# Reading a nanobody interface with a plant glutaredoxin, mutation by mutation

The target, a glutaredoxin domain-containing protein from Pentapetalae: MVAESAVVVVGRRGCCMSHVAKRLLQGLGANPAVFEVDDKCEDDVLVELRAAELPVVFVGGRWLGGLDRIMASHITGELTPLLKQAGALWL

The starting binder, a nanobody (VHH): EVQLVESGGGLVQPGRSLTLSCAASGSIDDTYWMGWYRQAPGKQRELVAAIVKRNPLYADSVKGRFTISRDNAKNSIYLQMNSLRPEDTALYYCARDEDRPFQPSYWGQGTQVTVSS

Co-folded model of the target and the binder:
């Protein structure tokens, strides 16, 4: 039985950055789901997610960051341990 | 405590539609994220659609075909599933977050949707 923490990428409709985040996370062994927000709902959804901008990544309900923070964490080698600790890596 | 009861599943042919319903007991508050998840045999449970207040989110695989909605007076959410495909076959669960988005605290028992000829 696999660990149950969901990896969720919430992104703006038609935005390639959401798929960049998805591909990065998949390359590390996670199974992210991408969700699209229509332009009309973006501001309200950001409020409900307590996020400043899209795309944004959540792991097991914890805000992980936007694409720039994810990339930075990857470069420093911190991202894989964070995903493991959250139970998000598919093995 | 919150109890979630799904209904509306069944056997349907490809291309047809179904509407799933989820009635919640307990506190009525539309600030909690609620959502529909599904799990096909041998696969991980996946989030299909979520809603908070009146703001829906949809997975790529179902956008344009599925619509999530909420009726606060009935303390219920719904999933309208159109243009059903065999790959939509799964046990569908209603879920509600409490503390974190996309981390459900409460799950229903599930309702089966089978799409086949």

The target's site combines hydrophobic strand residues (Val8, Val10, Phe35, Val37, Phe58), a helix bearing Val45, Glu48 and Leu49, and a loop at Gly60 and Gly61. The binder's CDR2 lies against the helix and the strand around Phe35, while CDR3 reaches toward the target's Phe58 and the loop. Numbering is sequential along each chain and follows no antibody scheme.

All structures and outcomes here are computed, and none is confirmed by measurement. Each variant adds one mutation to the template, the best design so far, and is compared with it.

## Lysine 53 to leucine

Before lysine 53 to leucine goes on an order sheet, is it predicted to hurt binding?

Prediction: Yes, binding suffers badly. In the template, CDR2's Lys53 rests against the target's Glu48 and forms a salt bridge with it. With leucine, the binder cannot be placed reliably on the target. A likely reason is that a hydrocarbon side chain offers the carboxylate no charged partner.

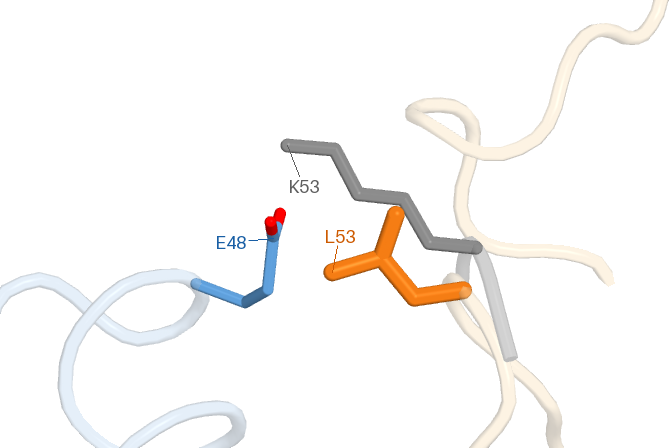
Lysine 53 to leucine, with the old side chain in gray, the new one in orange and the target's Glu48 in blue. The close-ups each come from a single predicted structure, whose polar contacts are dashed; only those that persist from model to model count as bonds in the text.

## Tyrosine 58 to histidine

If the binder carried tyrosine 58 to histidine, would its modelled binding get stronger?

Prediction: Yes, it would get stronger, and this variant becomes the template. Both residues at this CDR2 position make a backbone-to-backbone hydrogen bond with the target's Glu36. That bond needs no particular side chain, so the contacts leave the gain unexplained.

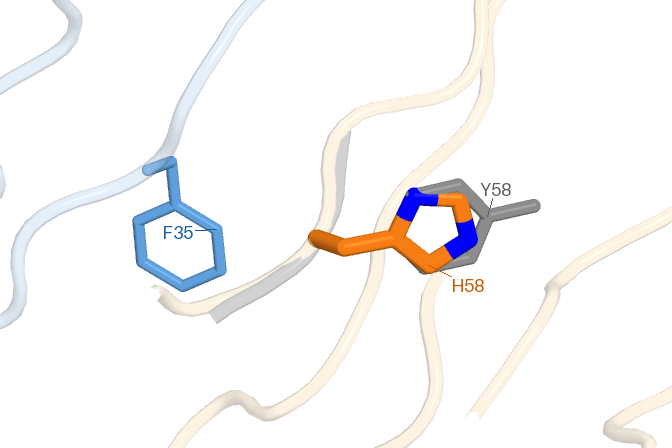
Tyrosine 58 to histidine, beside the target's Phe35.

## Phenylalanine 102 to tyrosine

Is phenylalanine 102 to tyrosine bad news for predicted binding?

Prediction: Yes, binding falls sharply. Phe102, in CDR3, nestles among the target's Val8, Val10, Leu49 and Phe58, whereas the tyrosine variant has no dependable bound arrangement. Tyrosine adds only a hydroxyl, which suggests that this greasy pocket lacks either the room or a hydrogen-bond partner for it.

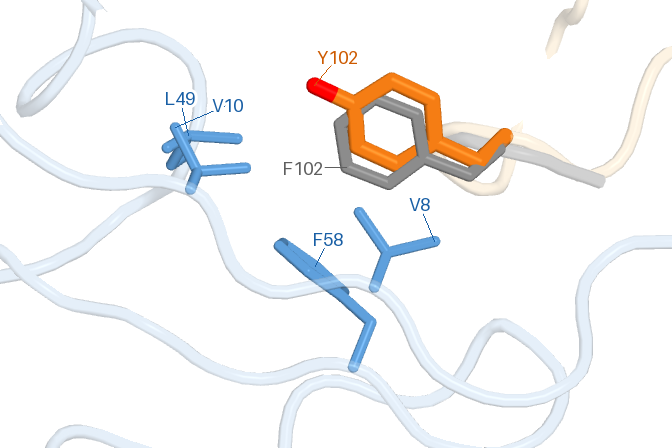
Phenylalanine 102 to tyrosine, with the target's Val8, Val10, Leu49 and Phe58.

## Phenylalanine 102 to valine

Is the computed effect of phenylalanine 102 to valine on affinity positive, negative or null?

Prediction: Negative. Valine still touches the target's Val8 and picks up Gly61, but no longer reaches Val10, Leu49 or Phe58. Other CDR3 contacts shift too: Pro101 leaves the target's Phe58, and Asp99 gains a salt bridge with the target's Arg50. That bridge apparently cannot make up for a poorly filled pocket.

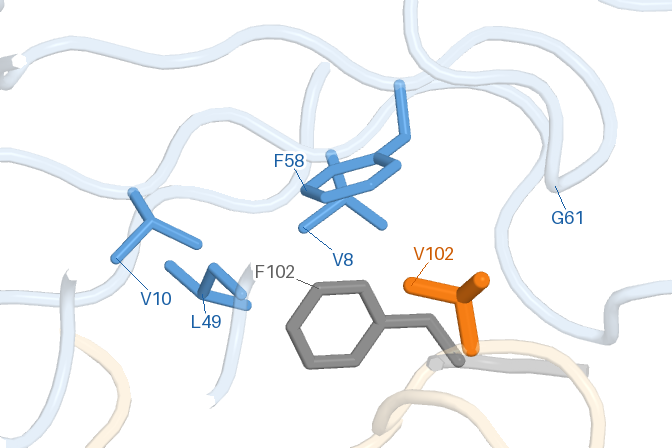
Phenylalanine 102 to valine, with the target's Val8, Val10, Leu49, Phe58 and Gly61.

## Arginine 100 to glutamate

Would arginine 100 to glutamate make the binder better?

Prediction: Probably not; it looks about the same, and the template keeps arginine. Either side chain at this CDR3 position lies against the target's Gly61. Since reversing the charge changes so little, the contact may rely on the methylene stretch that both residues share.

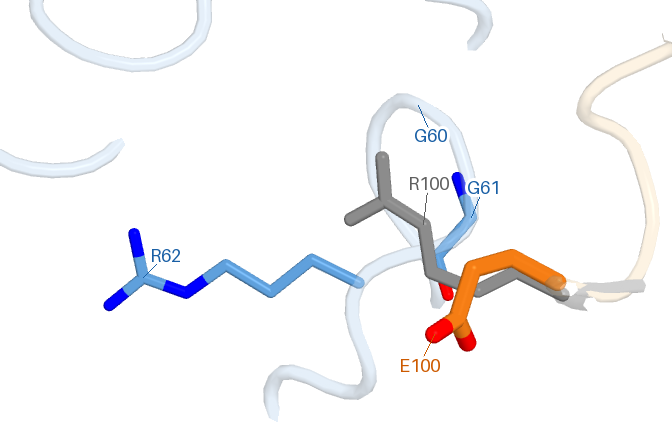
Arginine 100 to glutamate, near the target's Gly60, Gly61 and Arg62.

## Leucine 57 to lysine

Is leucine 57 to lysine expected to hurt binding to the target?

Prediction: Yes, severely. CDR2's Leu57 sits on a hydrophobic patch formed by the target's Val10, Phe35, Val37 and Val45. With lysine, no convincing complex emerges. Burying a charged amine among these side chains would strip away its water and supply no countercharge, which probably accounts for the loss.

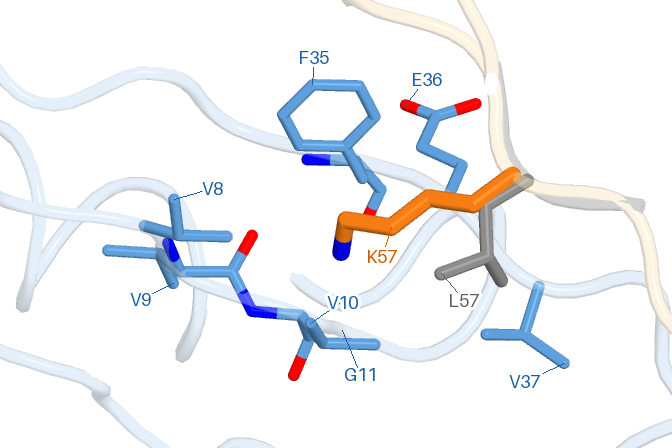
Leucine 57 to lysine, overlaid on the template's pose, with target residues including Val10, Phe35 and Val37.

## Phenylalanine 102 to isoleucine

If the binder carried phenylalanine 102 to isoleucine, would its predicted binding strengthen?

Prediction: No, it would weaken greatly. The ring that meets the target's Val8, Val10, Leu49 and Phe58 is gone, and the binder's placement becomes uncertain. Hydrophobicity alone seems insufficient here, as a smaller, branched side chain cannot copy a flat ring. The contacts do not show why isoleucine fares worse than valine.

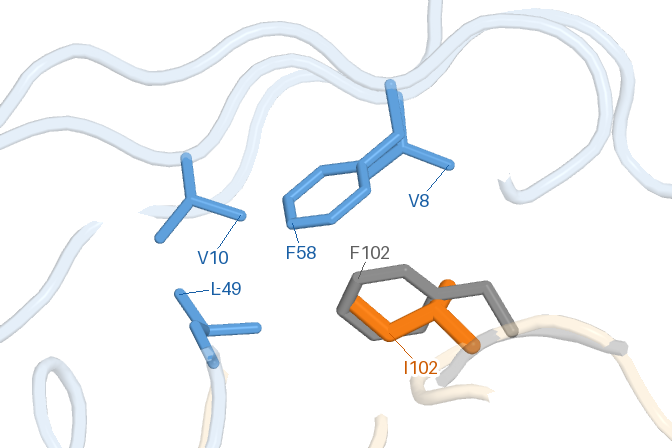
Phenylalanine 102 to isoleucine, with the target's Val8, Val10, Leu49 and Phe58.

## Valine 52 to asparagine

Does valine 52 to asparagine spell trouble for modelled binding?

Prediction: Yes, binding suffers. Asparagine touches the target's Glu48 from CDR2, as valine does. However, the neighboring Lys53 loses its salt bridge to that glutamate, and the binder's Asp60 stops packing against the target's Val34. Valine may therefore help by holding the loop in a shape that suits its neighbors.

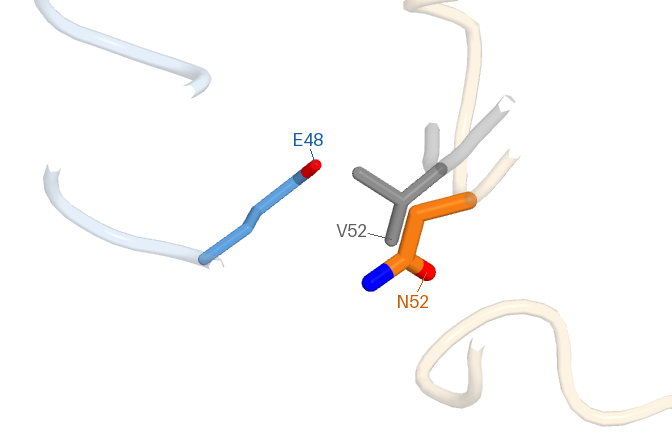
Valine 52 to asparagine, beside the target's Glu48.

## Leucine 57 to isoleucine

Is the predicted effect of leucine 57 to isoleucine on affinity positive, negative or null?

Prediction: Strongly positive, and Ile57 joins His58 in the template. Isoleucine keeps contact with the target's Val10, Phe35 and Val37 but gives up Val45. Elsewhere, the binder's Lys63 is no longer near the target's like-charged Arg13, while its Arg100 now lies against the target's Arg62, another like charge.

These mixed changes do not readily explain so large a gain. Isoleucine stays hydrophobic, unlike lysine, and its branch closer to the backbone may fit the patch better than leucine's.

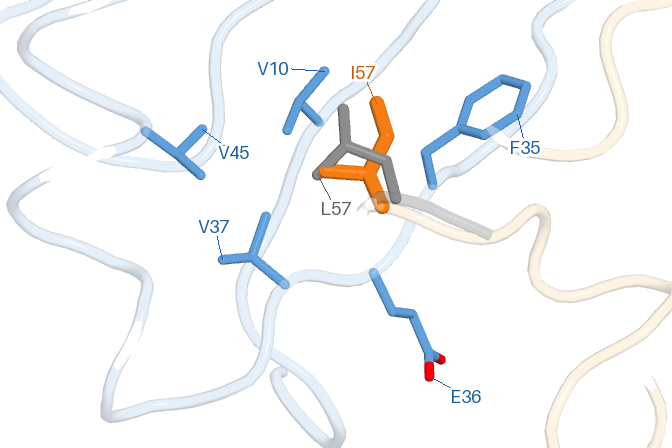
Leucine 57 to isoleucine, with the target's Val10, Phe35, Glu36, Val37 and Val45.

## Phenylalanine 102 to valine, alongside Ile57

Would phenylalanine 102 to valine make the binder better now that it carries Ile57?

Prediction: Probably not; it looks far worse. Valine touches the target's Val8, Phe58 and Gly61 but misses Val10 and Leu49, which phenylalanine reaches. The binder's Arg100 also loses its packing against the target's Gly61 and Arg62. The salt bridge from the binder's Asp99 to the target's Arg50 appears again, and again seems a poor substitute for the ring.

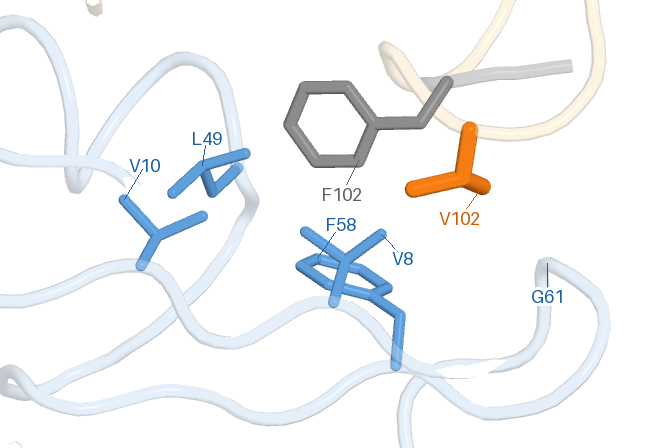
Phenylalanine 102 to valine, among the target's Val8, Val10, Leu49, Phe58 and Gly61.

## Proline 101 to leucine

Before proline 101 to leucine is ordered, should it be expected to hurt binding?

Prediction: Yes, binding suffers heavily. CDR3's Pro101 contacts the target's Leu49 and Phe58, and leucine retains only Phe58. The binder's Phe102 also loses touch with Leu49. Proline restricts the backbone, so it plausibly shapes the loop that seats the adjacent ring.

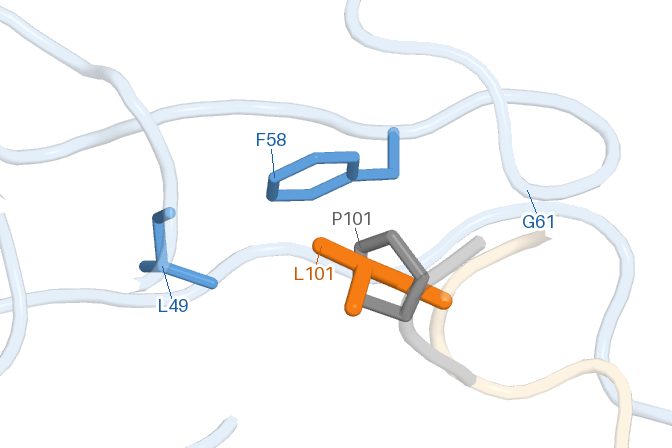
Proline 101 to leucine, with the target's Leu49, Phe58 and Gly61.

## Proline 56 to histidine

With proline 56 to histidine, would computed binding get stronger?

Prediction: No, it would get much weaker. CDR2's Pro56 only grazes the target's Glu36 and Cys41, and histidine makes no consistent contact. Farther off, the binder's Arg100 parts from the target's Arg62. Direct contacts explain little of the drop, so the proline may matter mainly for the shape of CDR2.

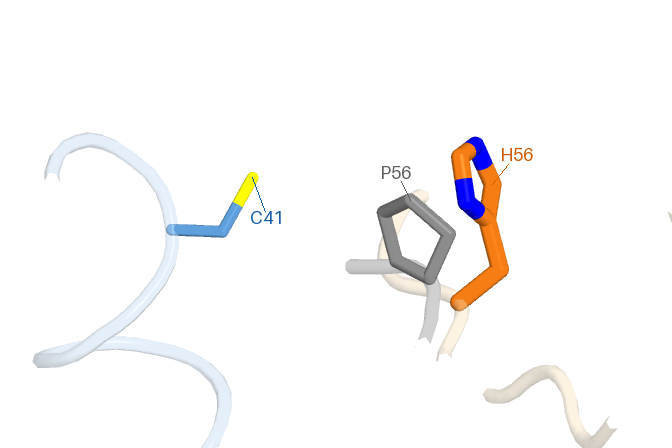
Proline 56 to histidine, near the target's Cys41.

## Arginine 100 to threonine

Is arginine 100 to threonine bad news for predicted binding?

Prediction: Yes, binding declines. In this template, Arg100 lies against the target's Gly61 and Arg62, while threonine reaches only Gly61. Packing against Arg62 may be worth more than the like charges cost. Given glutamate's neutral result, length appears to matter more than charge, although that comparison uses an earlier template.

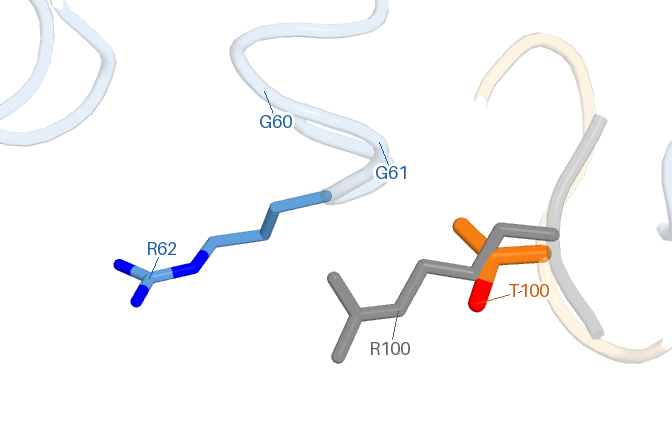
Arginine 100 to threonine, near the target's Gly60, Gly61 and Arg62.

## Valine 52 to arginine

Does valine 52 to arginine have a positive, negative or null effect on modelled affinity?

Prediction: Strongly negative. Arginine still touches the target's Glu48, and the binder's Asn55 gains a hydrogen bond to it. Yet Lys53 loses both its packing and its salt bridge there, and arginine forms no replacement bridge. As with asparagine, replacing Val52 seems to cost the binder by disturbing Lys53.

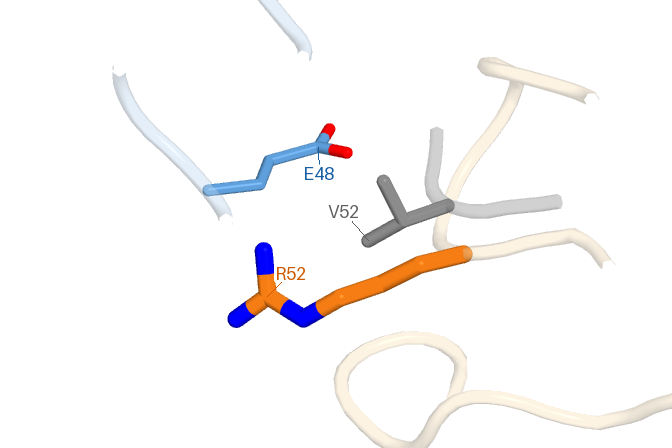
Valine 52 to arginine, beside the target's Glu48.

## Phenylalanine 102 to glutamate

Would phenylalanine 102 to glutamate improve the binder?

Prediction: Probably not; it looks far worse. The variant yields no trustworthy model of the complex. Taking the ring's place among the target's Val8, Val10, Leu49 and Phe58 would bury a carboxylate, likely adding a desolvation penalty to the lost packing.

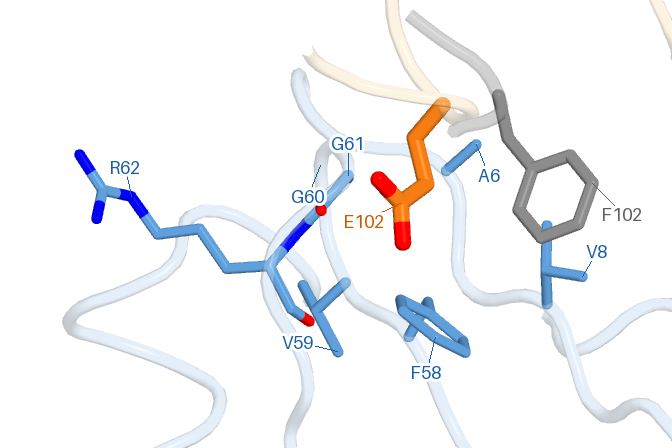
Phenylalanine 102 to glutamate, overlaid on the template's pose, with target residues including Val8, Phe58 and Arg62.

## Phenylalanine 102 to glycine

Is phenylalanine 102 to glycine predicted to harm binding?

Prediction: Yes, by a wide margin. Glycine has no side chain to offer the target's Val8, Val10, Leu49 and Phe58, and no clear binding mode is found. An empty pocket and a more flexible CDR3 could both contribute.

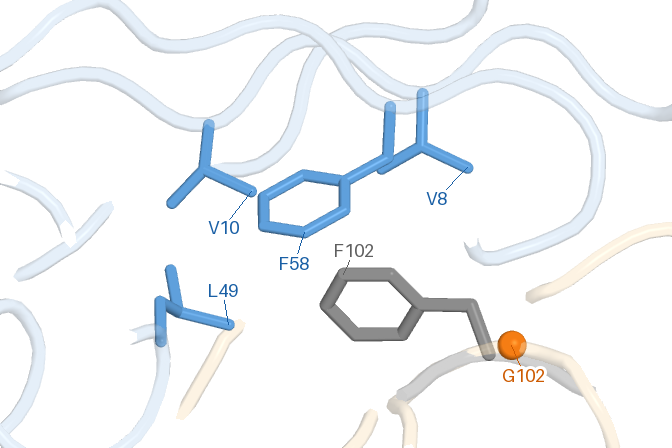
Phenylalanine 102 to glycine, overlaid on the template's pose, with the target's Val8, Val10, Leu49 and Phe58.

## Aspartate 97 to serine

If the binder carried aspartate 97 to serine, would its predicted binding get stronger?

Prediction: Yes, it would, and Ser97 enters the template. Neither residue at this CDR3 position makes lasting contact with the target, so the contacts offer no explanation. Removing the charge might help the loop adopt its bound shape, but that is conjecture.

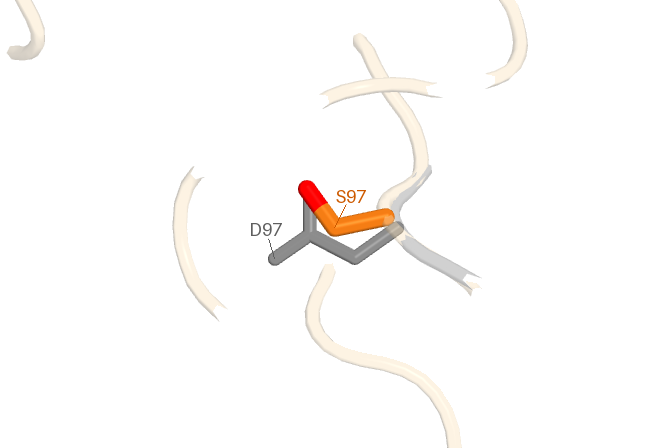
Aspartate 97 to serine, with no target residue close enough to be drawn.

## Asparagine 55 to histidine

Does asparagine 55 to histidine mean trouble for computed binding?

Prediction: Yes, binding suffers, and the template keeps asparagine. CDR2's Asn55 rests on the target's Val45, whereas histidine meets Cys41 and Asp44 instead. The bulkier ring may fit poorly at Val45, and its new contacts on the helix apparently do not compensate.

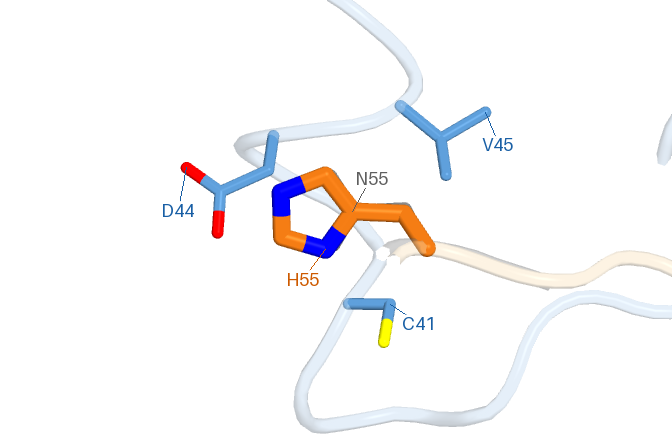
Asparagine 55 to histidine, with the target's Cys41, Asp44 and Val45.

## The best design

The highest-ranked sequence: EVQLVESGGGLVQPGRSLTLSCAASGSIDDTYWMGWYRQAPGKQRELVAAIVKRNPIHADSVKGRFTISRDNAKNSIYLQMNSLRPEDTALYYCARSEDRPFQPSYWGQGTQVTVSS

It carries tyrosine 58 to histidine, leucine 57 to isoleucine and aspartate 97 to serine. It ranks far above the starting binder, and its interface is predicted with confidence.

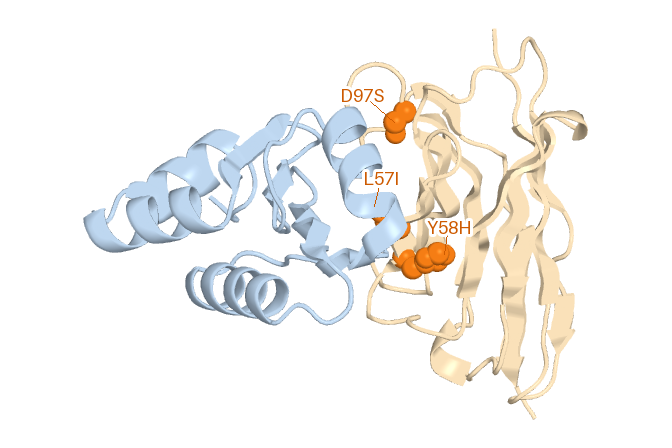
The whole final complex, with the target in pale blue, the binder in pale orange and the side chains that differ from the start as orange spheres.

## What this target wants from a binder

In CDR3, the predictions favor phenylalanine at 102, filling the pocket formed by the target's Val8, Val10, Leu49 and Phe58. They also favor proline at 101 and, more tentatively, a long side chain at 100. Away from the contact surface, serine is preferred to aspartate at 97.

In CDR2, they favor a hydrophobic residue at 57 against the target's Phe35, with isoleucine well ahead of leucine. Lys53 pairs with the target's Glu48, apparently supported by Val52. Asn55 and Pro56 are each preferred to histidine, while at 58 histidine outranks tyrosine and keeps the backbone hydrogen bond to the target's Glu36.

The predictions argue against a charged residue at binder position 57 or 102, shrinking or hydroxylating the ring at 102, replacing Pro56 or Pro101, and mutations that break the Lys53 salt bridge.